# Designing a minibinder against Panacagrimonas RecX

The target is the regulatory protein RecX from Panacagrimonas.

Target sequence: MRAPRKSPDRRELTPADARASAMRILARREHSVSQLKRKLGQRGHSDQTSGEVIESLADSGLQSDTRFAETLARSRASQGYGPQRIRAELKEARIPDAEIRAAFEALECDFAQRAIEVRERKFGAMPAERGADSQKQYRFLASRGFESDQIRAALKGEPDE

Starting binder: NEELILQVARIKAGAEKAYNDFKKEYEEGDGSEEAFKIFIEVEDAYDDTDLLLDEILEKLAAQ

Folding the sequences together gives this model.
């Protein structure tokens, strides 16, 4: 009678395993608490273990929703996205409104000027012609998340106040 | 283990190229809200995949 060979003992996931995994995730880029908790869950860590580890990392400054929000806002603005898209992504990451406002203040981005640059890169430096061309450029900038006053400034080639 | 290391590195490079091609296609597209949400999900999935491949390479290099 053959007994199946028993597998080697397997170690269960520990809080040390969760911390090591979180550190590898954070080493690649900033993450919100919500994002990090989701990724630790995908790796098999319990909600309780993940929460305790993330709280410890936040207390030591290794995880920061504030740095995440500031870094994300800067990255998306440099990619040519407007404030509406940036706010939507930060809200999806569960960043509170006060921290979203702080991230925009820290960014100090002139989005009207940025919309001008994005329009010129897509359509060329000449101002939009009236009618259908202006509507096409408006829709493009709106899809990038720029606000109506920023788009209007971009179509005229100068920022509004 | 050198052959396995090479094969994993080729998978990693291929995934990077595929992601960069997707990102370029997305950036040249219309930027719809649906496309943007898909782009964010693909970006996150690629980031996780690349990390896991790095961990595999580290294990193979340690043998």
């Amino acid at each position: 009678m053959r007994a199946p060979r028993k597998s080697p003992d397997r170690r269960e996931l520990t809080p040390a395993d969760a911390r090591a995994s979180a550190m590898r995730i954070l080493a690649r880029r900033e993450h919100s608490v919500s994002q990090l908790k989701r990724k630790l869950g995908q790796r098999g860590h319990s909600d309780q273990t993940s929460g305790e580890v993330i709280e410890s990392l936040a207390d030591s400054g290794l995880q920061s929703d504030t740095r995440f929000a500031e870094t994300l806002a800067r990255s998306r603005a440099s990619q040519g996205y407007g404030p509406q898209r940036i706010r939507a992504e930060l809200k999806e990451a569960r960043i509170p409104d006060a921290e979203i406002r702080a991230a925009f203040e820290a960014l100090e981005c002139d989005f009207a000027q940025r919309a001008i640059e994005v329009r010129e890169r897509k359509f060329g430096a000449m101002p939009a012609e009236r009618g259908a061309d202006s509507q096409k450029q408006y829709r493009f900038l709106a899809s990038r998340g720029f606000e109506s006053d920023q788009i209007r400034a971009a179509l005229k080639g100068e920022p509004d106040e | 283990n050198e052959e396995l290391i090479l094969q994993v590195a080729r998978i990693k490079a291929g995934a990077e190229k595929a992601y960069n091609d997707f990102k370029k296609e997305y950036e040249e597209g219309d930027g719809s809200e649906e496309a943007f949400k898909i782009f964010i999900e693909v970006e996150d999935a690629y980031d996780d995949t690349d990390l896991l491949l790095d961990e595999i390479l580290e294990k193979l290099a340690a043998q």

All structures and binding effects here are inferred by computation, not observed in experiments.

## The binder's loop and the later turns of helix 2

Round 1 applies D30->E + L52->R to the starting binder. D30, in the loop, makes a backbone hydrogen bond to target S143, and L52, in helix 2, grazes target R43. Predicted affinity increases, and this design becomes the template for further replacements. E30 keeps the bond, while R52 rests against R43 despite their shared charge. Longer side chains may reach the target more easily, but neither can be credited alone.

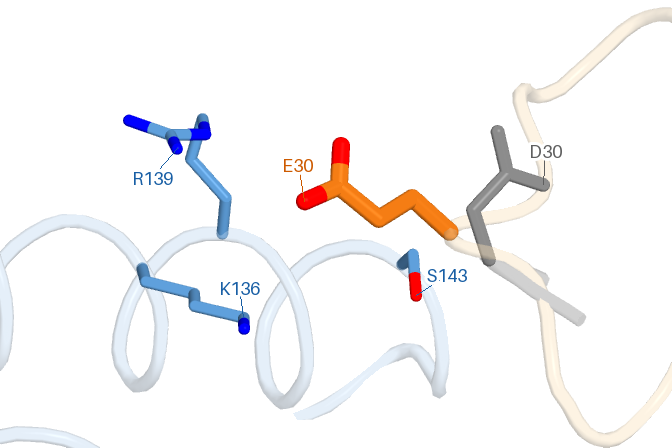
D30->E near target K136, R139 and S143, with the old side chain gray, the new one orange and target residues blue. These views use one predicted model apiece and draw its polar contacts as dashes; some don't hold up in repeat predictions, and the text doesn't count them.

Round 2 tries D48->K + L51->Y in helix 2. D48 lies against target K39 and forms a salt bridge with R43; L51 nestles among target R24, I25 and R28. The pair is predicted to be severely damaging. No reliable binding mode emerges, plausibly because lysine faces positive charges and tyrosine crowds the leucine's site.

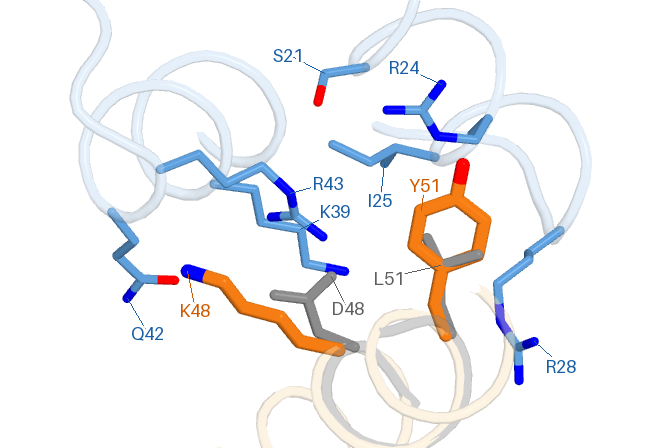
D48->K + L51->Y, overlaid on the template's pose, near target R24, I25, R28, K39 and R43.

Round 3 combines E43->D + L51->F, also in helix 2. Binder E43 pairs with target R76 close to the like-charged E89, and L51 touches target R24, I25 and R28. Predicted affinity falls steeply, and the binder's placement becomes uncertain. Aspartate may fall short of R76, or the ring may fit poorly beside I25.

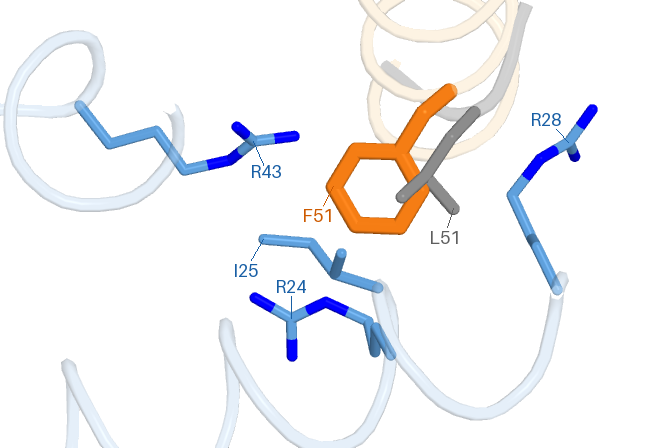
L51->F, overlaid on the template's pose, near target R24, I25 and R28.

Round 4 makes G29->L + L51->Y. Loop residue G29 brushes target F140, while L51 has the contacts just described. A much weaker binder is expected, again without a dependable pose. An aromatic at 51 is common to rounds 2 to 4 and is the likely culprit, though it is never tested alone.

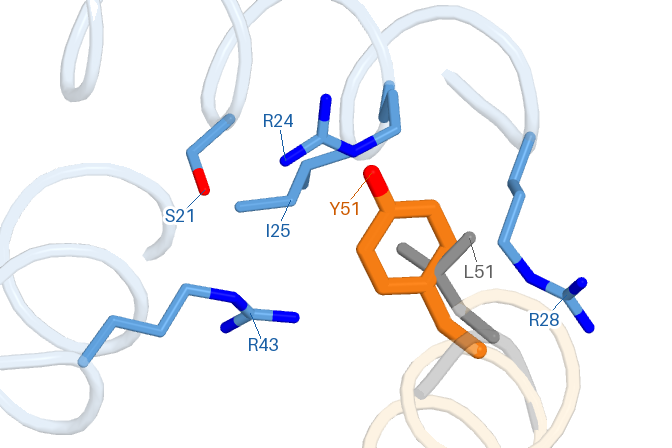
L51->Y, overlaid on the template's pose, near target R24, I25 and R28.

## Helix 2 and the end of helix 1

Round 5 is F36->W, early in helix 2, where the phenylalanine sits against target Y81, R85 and E89. The replacement is predicted to be highly advantageous and enters the template. W36 keeps those neighbors, reaches R76 and hydrogen-bonds to the backbone of R85. Its larger ring and NH donor, which phenylalanine lacks, probably explain the gain. Binder K37 and I40 also engage target E92, although E30 loses its bond to S143.

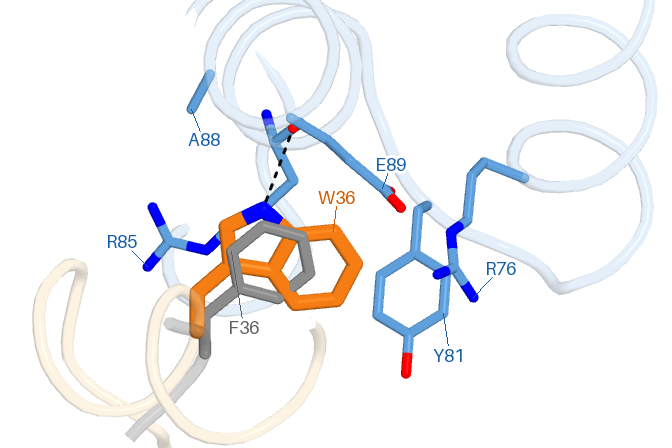
F36->W among target R76, Y81, R85 and E89.

Round 6 tests E27->D + D47->E. E27, in helix 1, has a backbone hydrogen bond to target R144, and D47, in helix 2, bridges target R28 and R29. Predicted affinity decreases, so the template stands. D27 only skims Y81 and R144, E47 retains just the R29 bridge, and binder I40 leaves E92. With both charges preserved, side-chain length seems to matter.

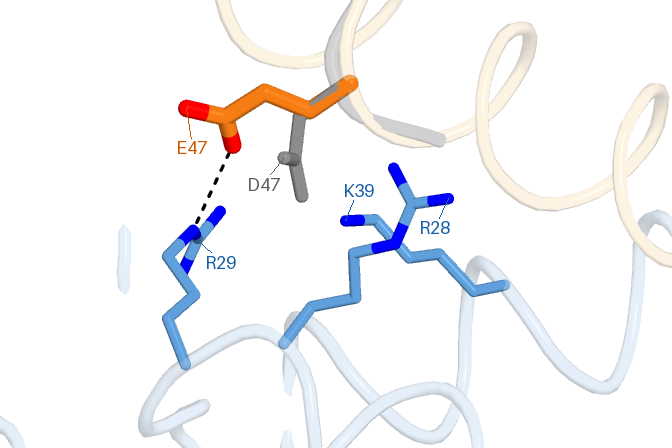
D47->E near target R28, R29 and K39.

Round 7 makes D48->F, replacing the helix 2 aspartate that meets target K39 and R43. The variant is expected to be a far weaker binder, and no convincing complex is found. This single replacement suggests that a small acid suits this basic patch much better than a bulky, uncharged ring, consistent with round 2.

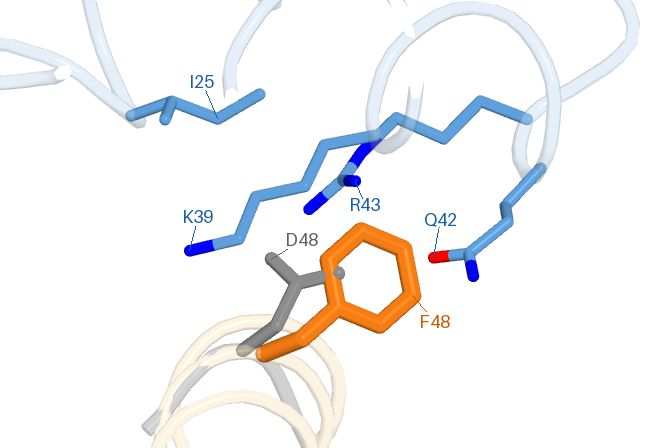
D48->F, overlaid on the template's pose, near target K39, Q42 and R43.

Round 8 joins E28->M + R52->Y. Binder E28, in helix 1, makes a backbone hydrogen bond to target K122, and R52 leans on target R43. Predicted affinity drops sharply. M28 and Y52 keep only glancing contact with those partners, and binder I40 again loses E92. The loosened contacts may outweigh any relief from separating the arginines.

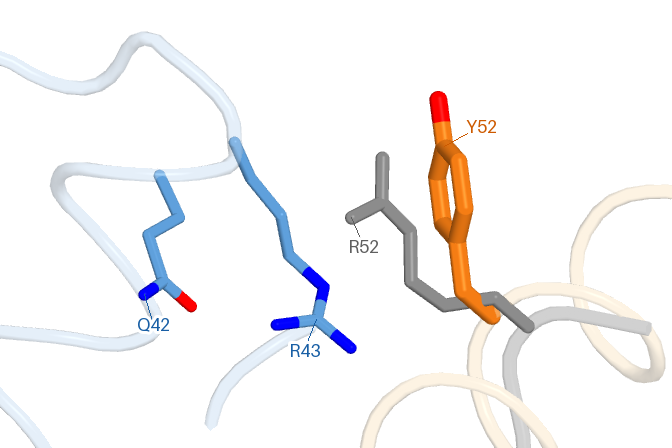
R52->Y beside target Q42 and R43.

## Contacts with the target's charged residues

Round 9 introduces E43->I + E55->K in helix 2. E43 forms a salt bridge with target R76, and E55 both lies along and pairs with target R24. Heavy damage to binding is predicted, with no trustworthy pose. Removing one acid and reversing the other's charge probably costs both bridges, though their shares are unknown.

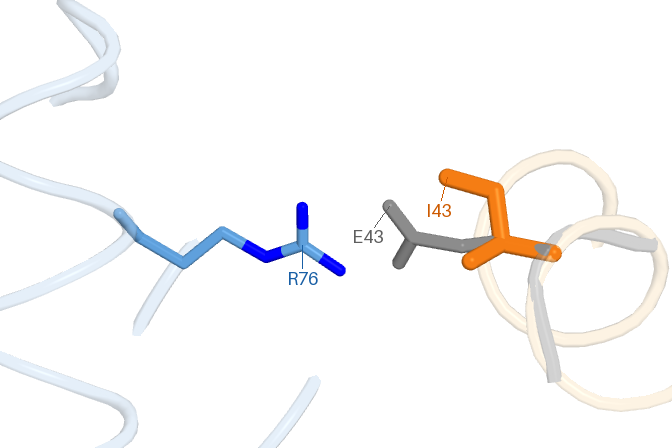
E43->I, overlaid on the template's pose, near target R76.

Round 10 tries E28->D + D47->N. Binder E28 bonds through the backbone to target K122, while D47 pairs with target R28 and R29. Predicted affinity is greatly reduced, and the binder has no well-defined position. Asparagine matches aspartate's size but cannot form salt bridges, a plausible cause, although D28 may contribute.

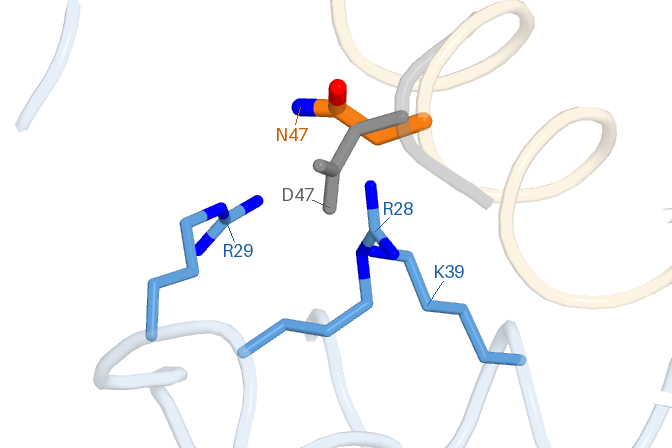
D47->N, overlaid on the template's pose, near target R28, R29 and K39.

Round 11 pairs D47->E + R52->L, changing the partner of target R28 and R29 and the neighbor of target R43. This is expected to be a much weaker binder. E47 again bridges only R29, and L52 hardly reaches R43. Farther off, binder W36 trades R76 and Y81 for A88, and E30 loses a salt bridge with R139, suggesting that the whole binder shifts.

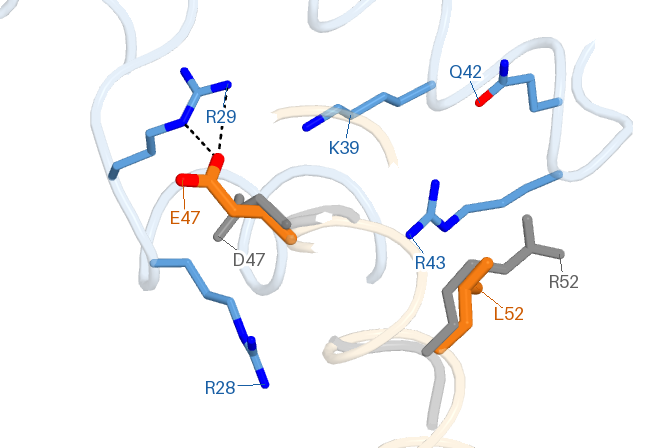
D47->E + R52->L near target R28, R29, K39 and R43.

Round 12 makes E30->M + I40->R. In the loop, E30 rests on target R139 and F140 and pairs with R139; in helix 2, I40 touches target E89 and E92. The combination is predicted to be very damaging. M30 keeps the packing without the charge pair. R40 stays against E89 and bridges E92, and binder D47 gains K39, but K37 loses its E92 bridge and W36 loses E89 and the R85 hydrogen bond. The new bridges apparently cannot offset these losses.

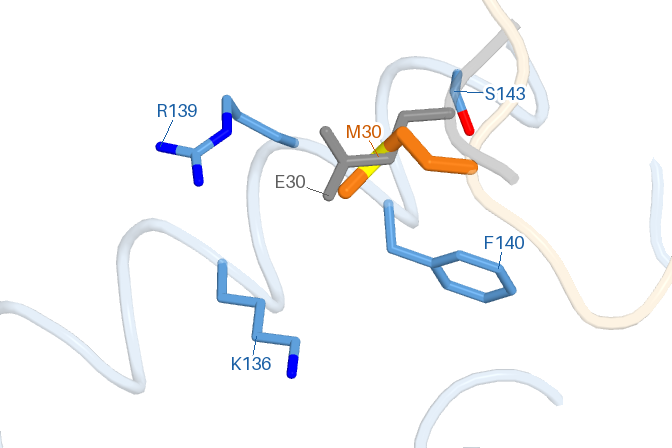
E30->M near target R139, F140 and S143.

Round 13 applies E27->L + E28->D to helix 1, whose glutamates make backbone hydrogen bonds to target R144 and K122, respectively. Predicted affinity decreases substantially. Both bonds survive, L27 meets Y81 and binder D47 gains K39, so local contacts do not explain the result. The cost may lie elsewhere: binder E30 loses its R139 bridge, and W36 loses R76 and the R85 hydrogen bond.

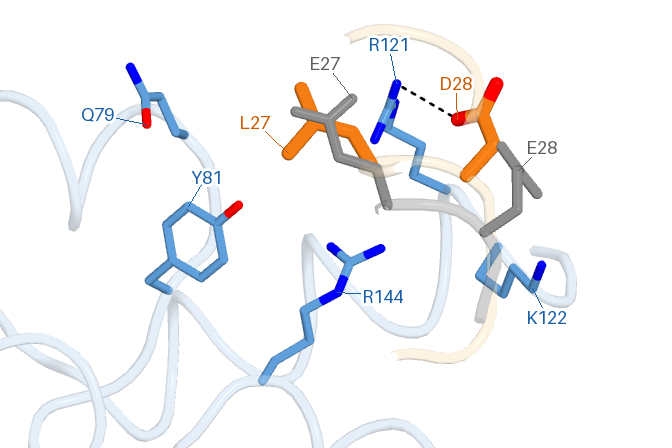
E27->L + E28->D near target Y81, K122 and R144.

## Around the start of helix 2

Round 14 tests K37->L + E41->R in helix 2. K37 touches and pairs with target E92, while E41 has no lasting target contact. The pair is predicted to be advantageous and joins the template. L37 covers A88 and E92, R41 takes over the salt bridge to E92, and binder E33 now meets A88. Dividing packing and charge pairing between two residues may be the benefit, but neither replacement is isolated.

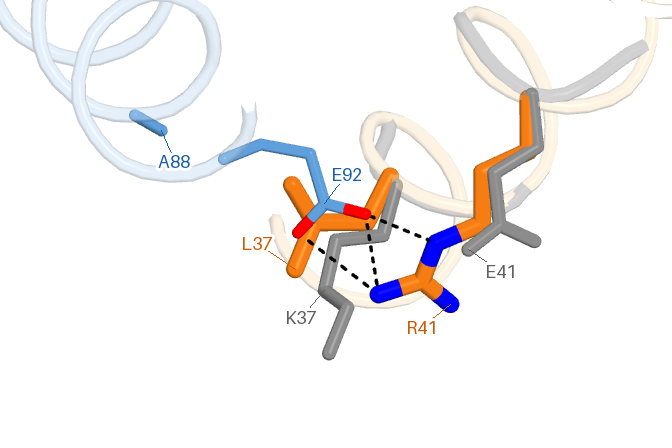
K37->L + E41->R beside target A88 and E92.

Round 15 makes G31->Y + S32->F in the loop. G31 has a backbone hydrogen bond to target R85, which S32 touches lightly. A weaker binder is expected, and the template is retained. Y31 loses the bond and just grazes S143, while F32 lies against R139, A142 and S143. Binder W36 exchanges R76 and Y81 for Q84 and a hydrogen bond to the S143 backbone, and E33 leaves A88. The rings may reshape the loop and displace the tryptophan.

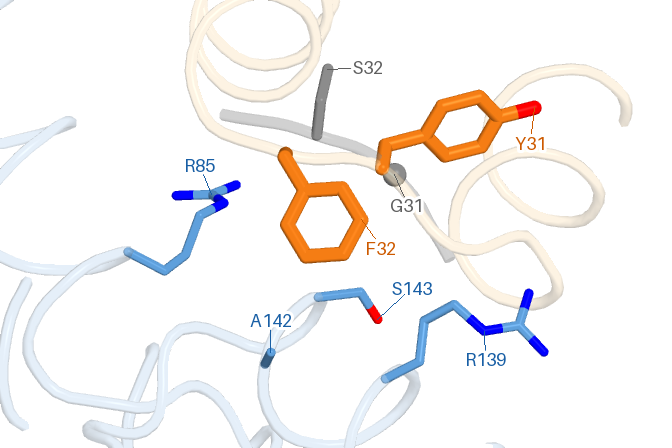
G31->Y + S32->F near target R85, R139, A142 and S143.

Round 16 tries Y26->M + E33->A. Y26, in helix 1, has marginal contact with target Y81, R85 and S143; E33, in helix 2, rests against target A88. The pair is predicted to be tolerated, with no clear gain, and is not carried forward. M26 makes a backbone hydrogen bond to R144, and A33 brushes R85. Gains elsewhere, such as a bridge from binder D47 to R29, seem to balance lost packing at binder E30, W36 and L37.

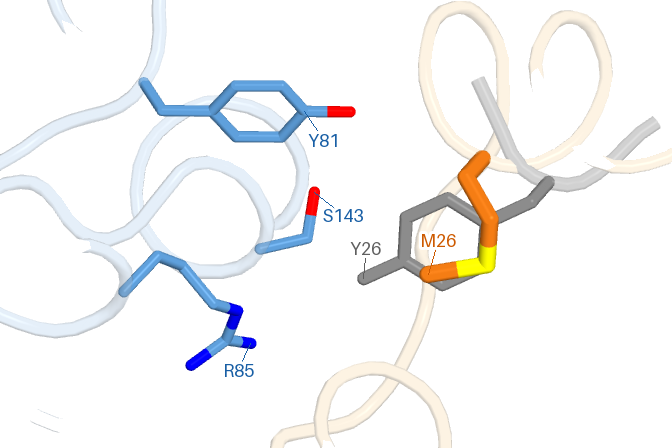
Y26->M near target Y81, R85 and S143.

Round 17 combines E33->D + R52->Q, at the residues touching target A88 and R43, respectively. Predicted affinity is essentially unchanged, so the template stays. D33 forms a salt bridge with R85, Q52 still lies against R43, and binder L37 loses A88. Position 52 may need a long polar side chain more than a positive charge.

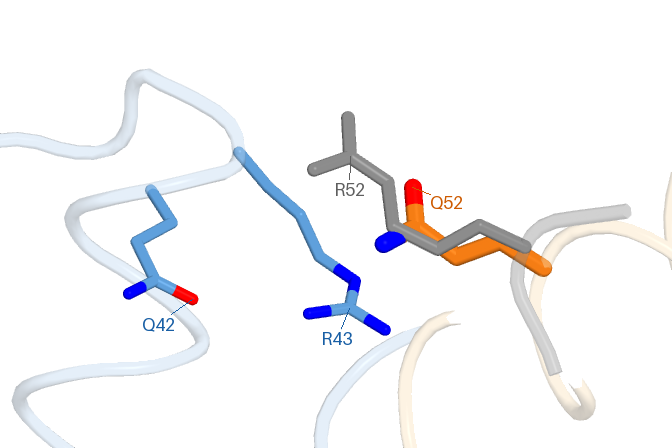
R52->Q beside target Q42 and R43.

## What the target wants from a binder

The best design is the round 14 template, carrying D30->E + F36->W + K37->L + E41->R + L52->R. It is predicted to bind much more strongly than the starting binder, with a confidently modelled interface.

Final binder: NEELILQVARIKAGAEKAYNDFKKEYEEGEGSEEAWLIFIRVEDAYDDTDLRLDEILEKLAAQ

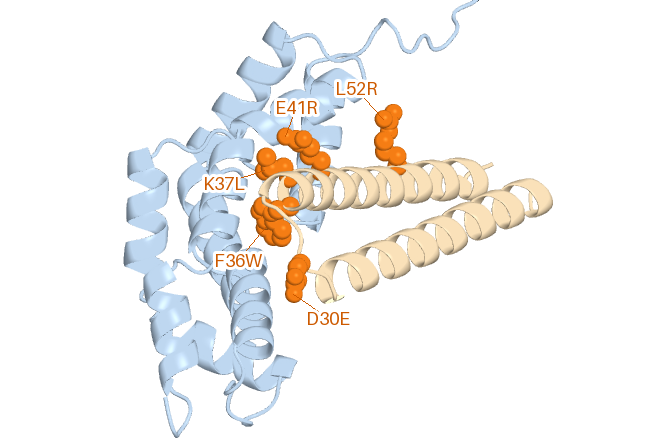
The whole final complex, with the target pale blue, the binder pale orange and side chains that differ from the start as orange spheres.

The predictions favor an interface carried by helix 2. Tryptophan at binder position 36, among target R76, Y81, R85 and E89, is the only gain traced to a single replacement. Nearby, they favor aliphatic L37 and I40 against the target's A88 to E92 stretch, with R41 pairing with E92.

The rest of the helix should present acids to the basic target: binder E43 to R76, D44 to R29, R38 and K39, D48 to R43, D47, D50 and D54 to R28, and E55 and E58 to R24. Only D48 is tested alone, and the case for 44, 50, 54 and 58 rests on modelled contacts. Leucine suits 51, beside target I25, and arginine or glutamine suits 52. In the loop, the models favor E30 against target R139 and F140, and G31 bonded to R85. Binder positions 26 and 33 appear more permissive.

The predictions argue against aromatics at 48, 51 or the loop pair 31 and 32, and against removing or reversing interface acids. Even exchanges between aspartate and glutamate at 27, 28, 43 and 47 accompany lower predicted affinity, though always alongside another replacement. Extra contacts appear to be a poor trade when they pull W36 from its site.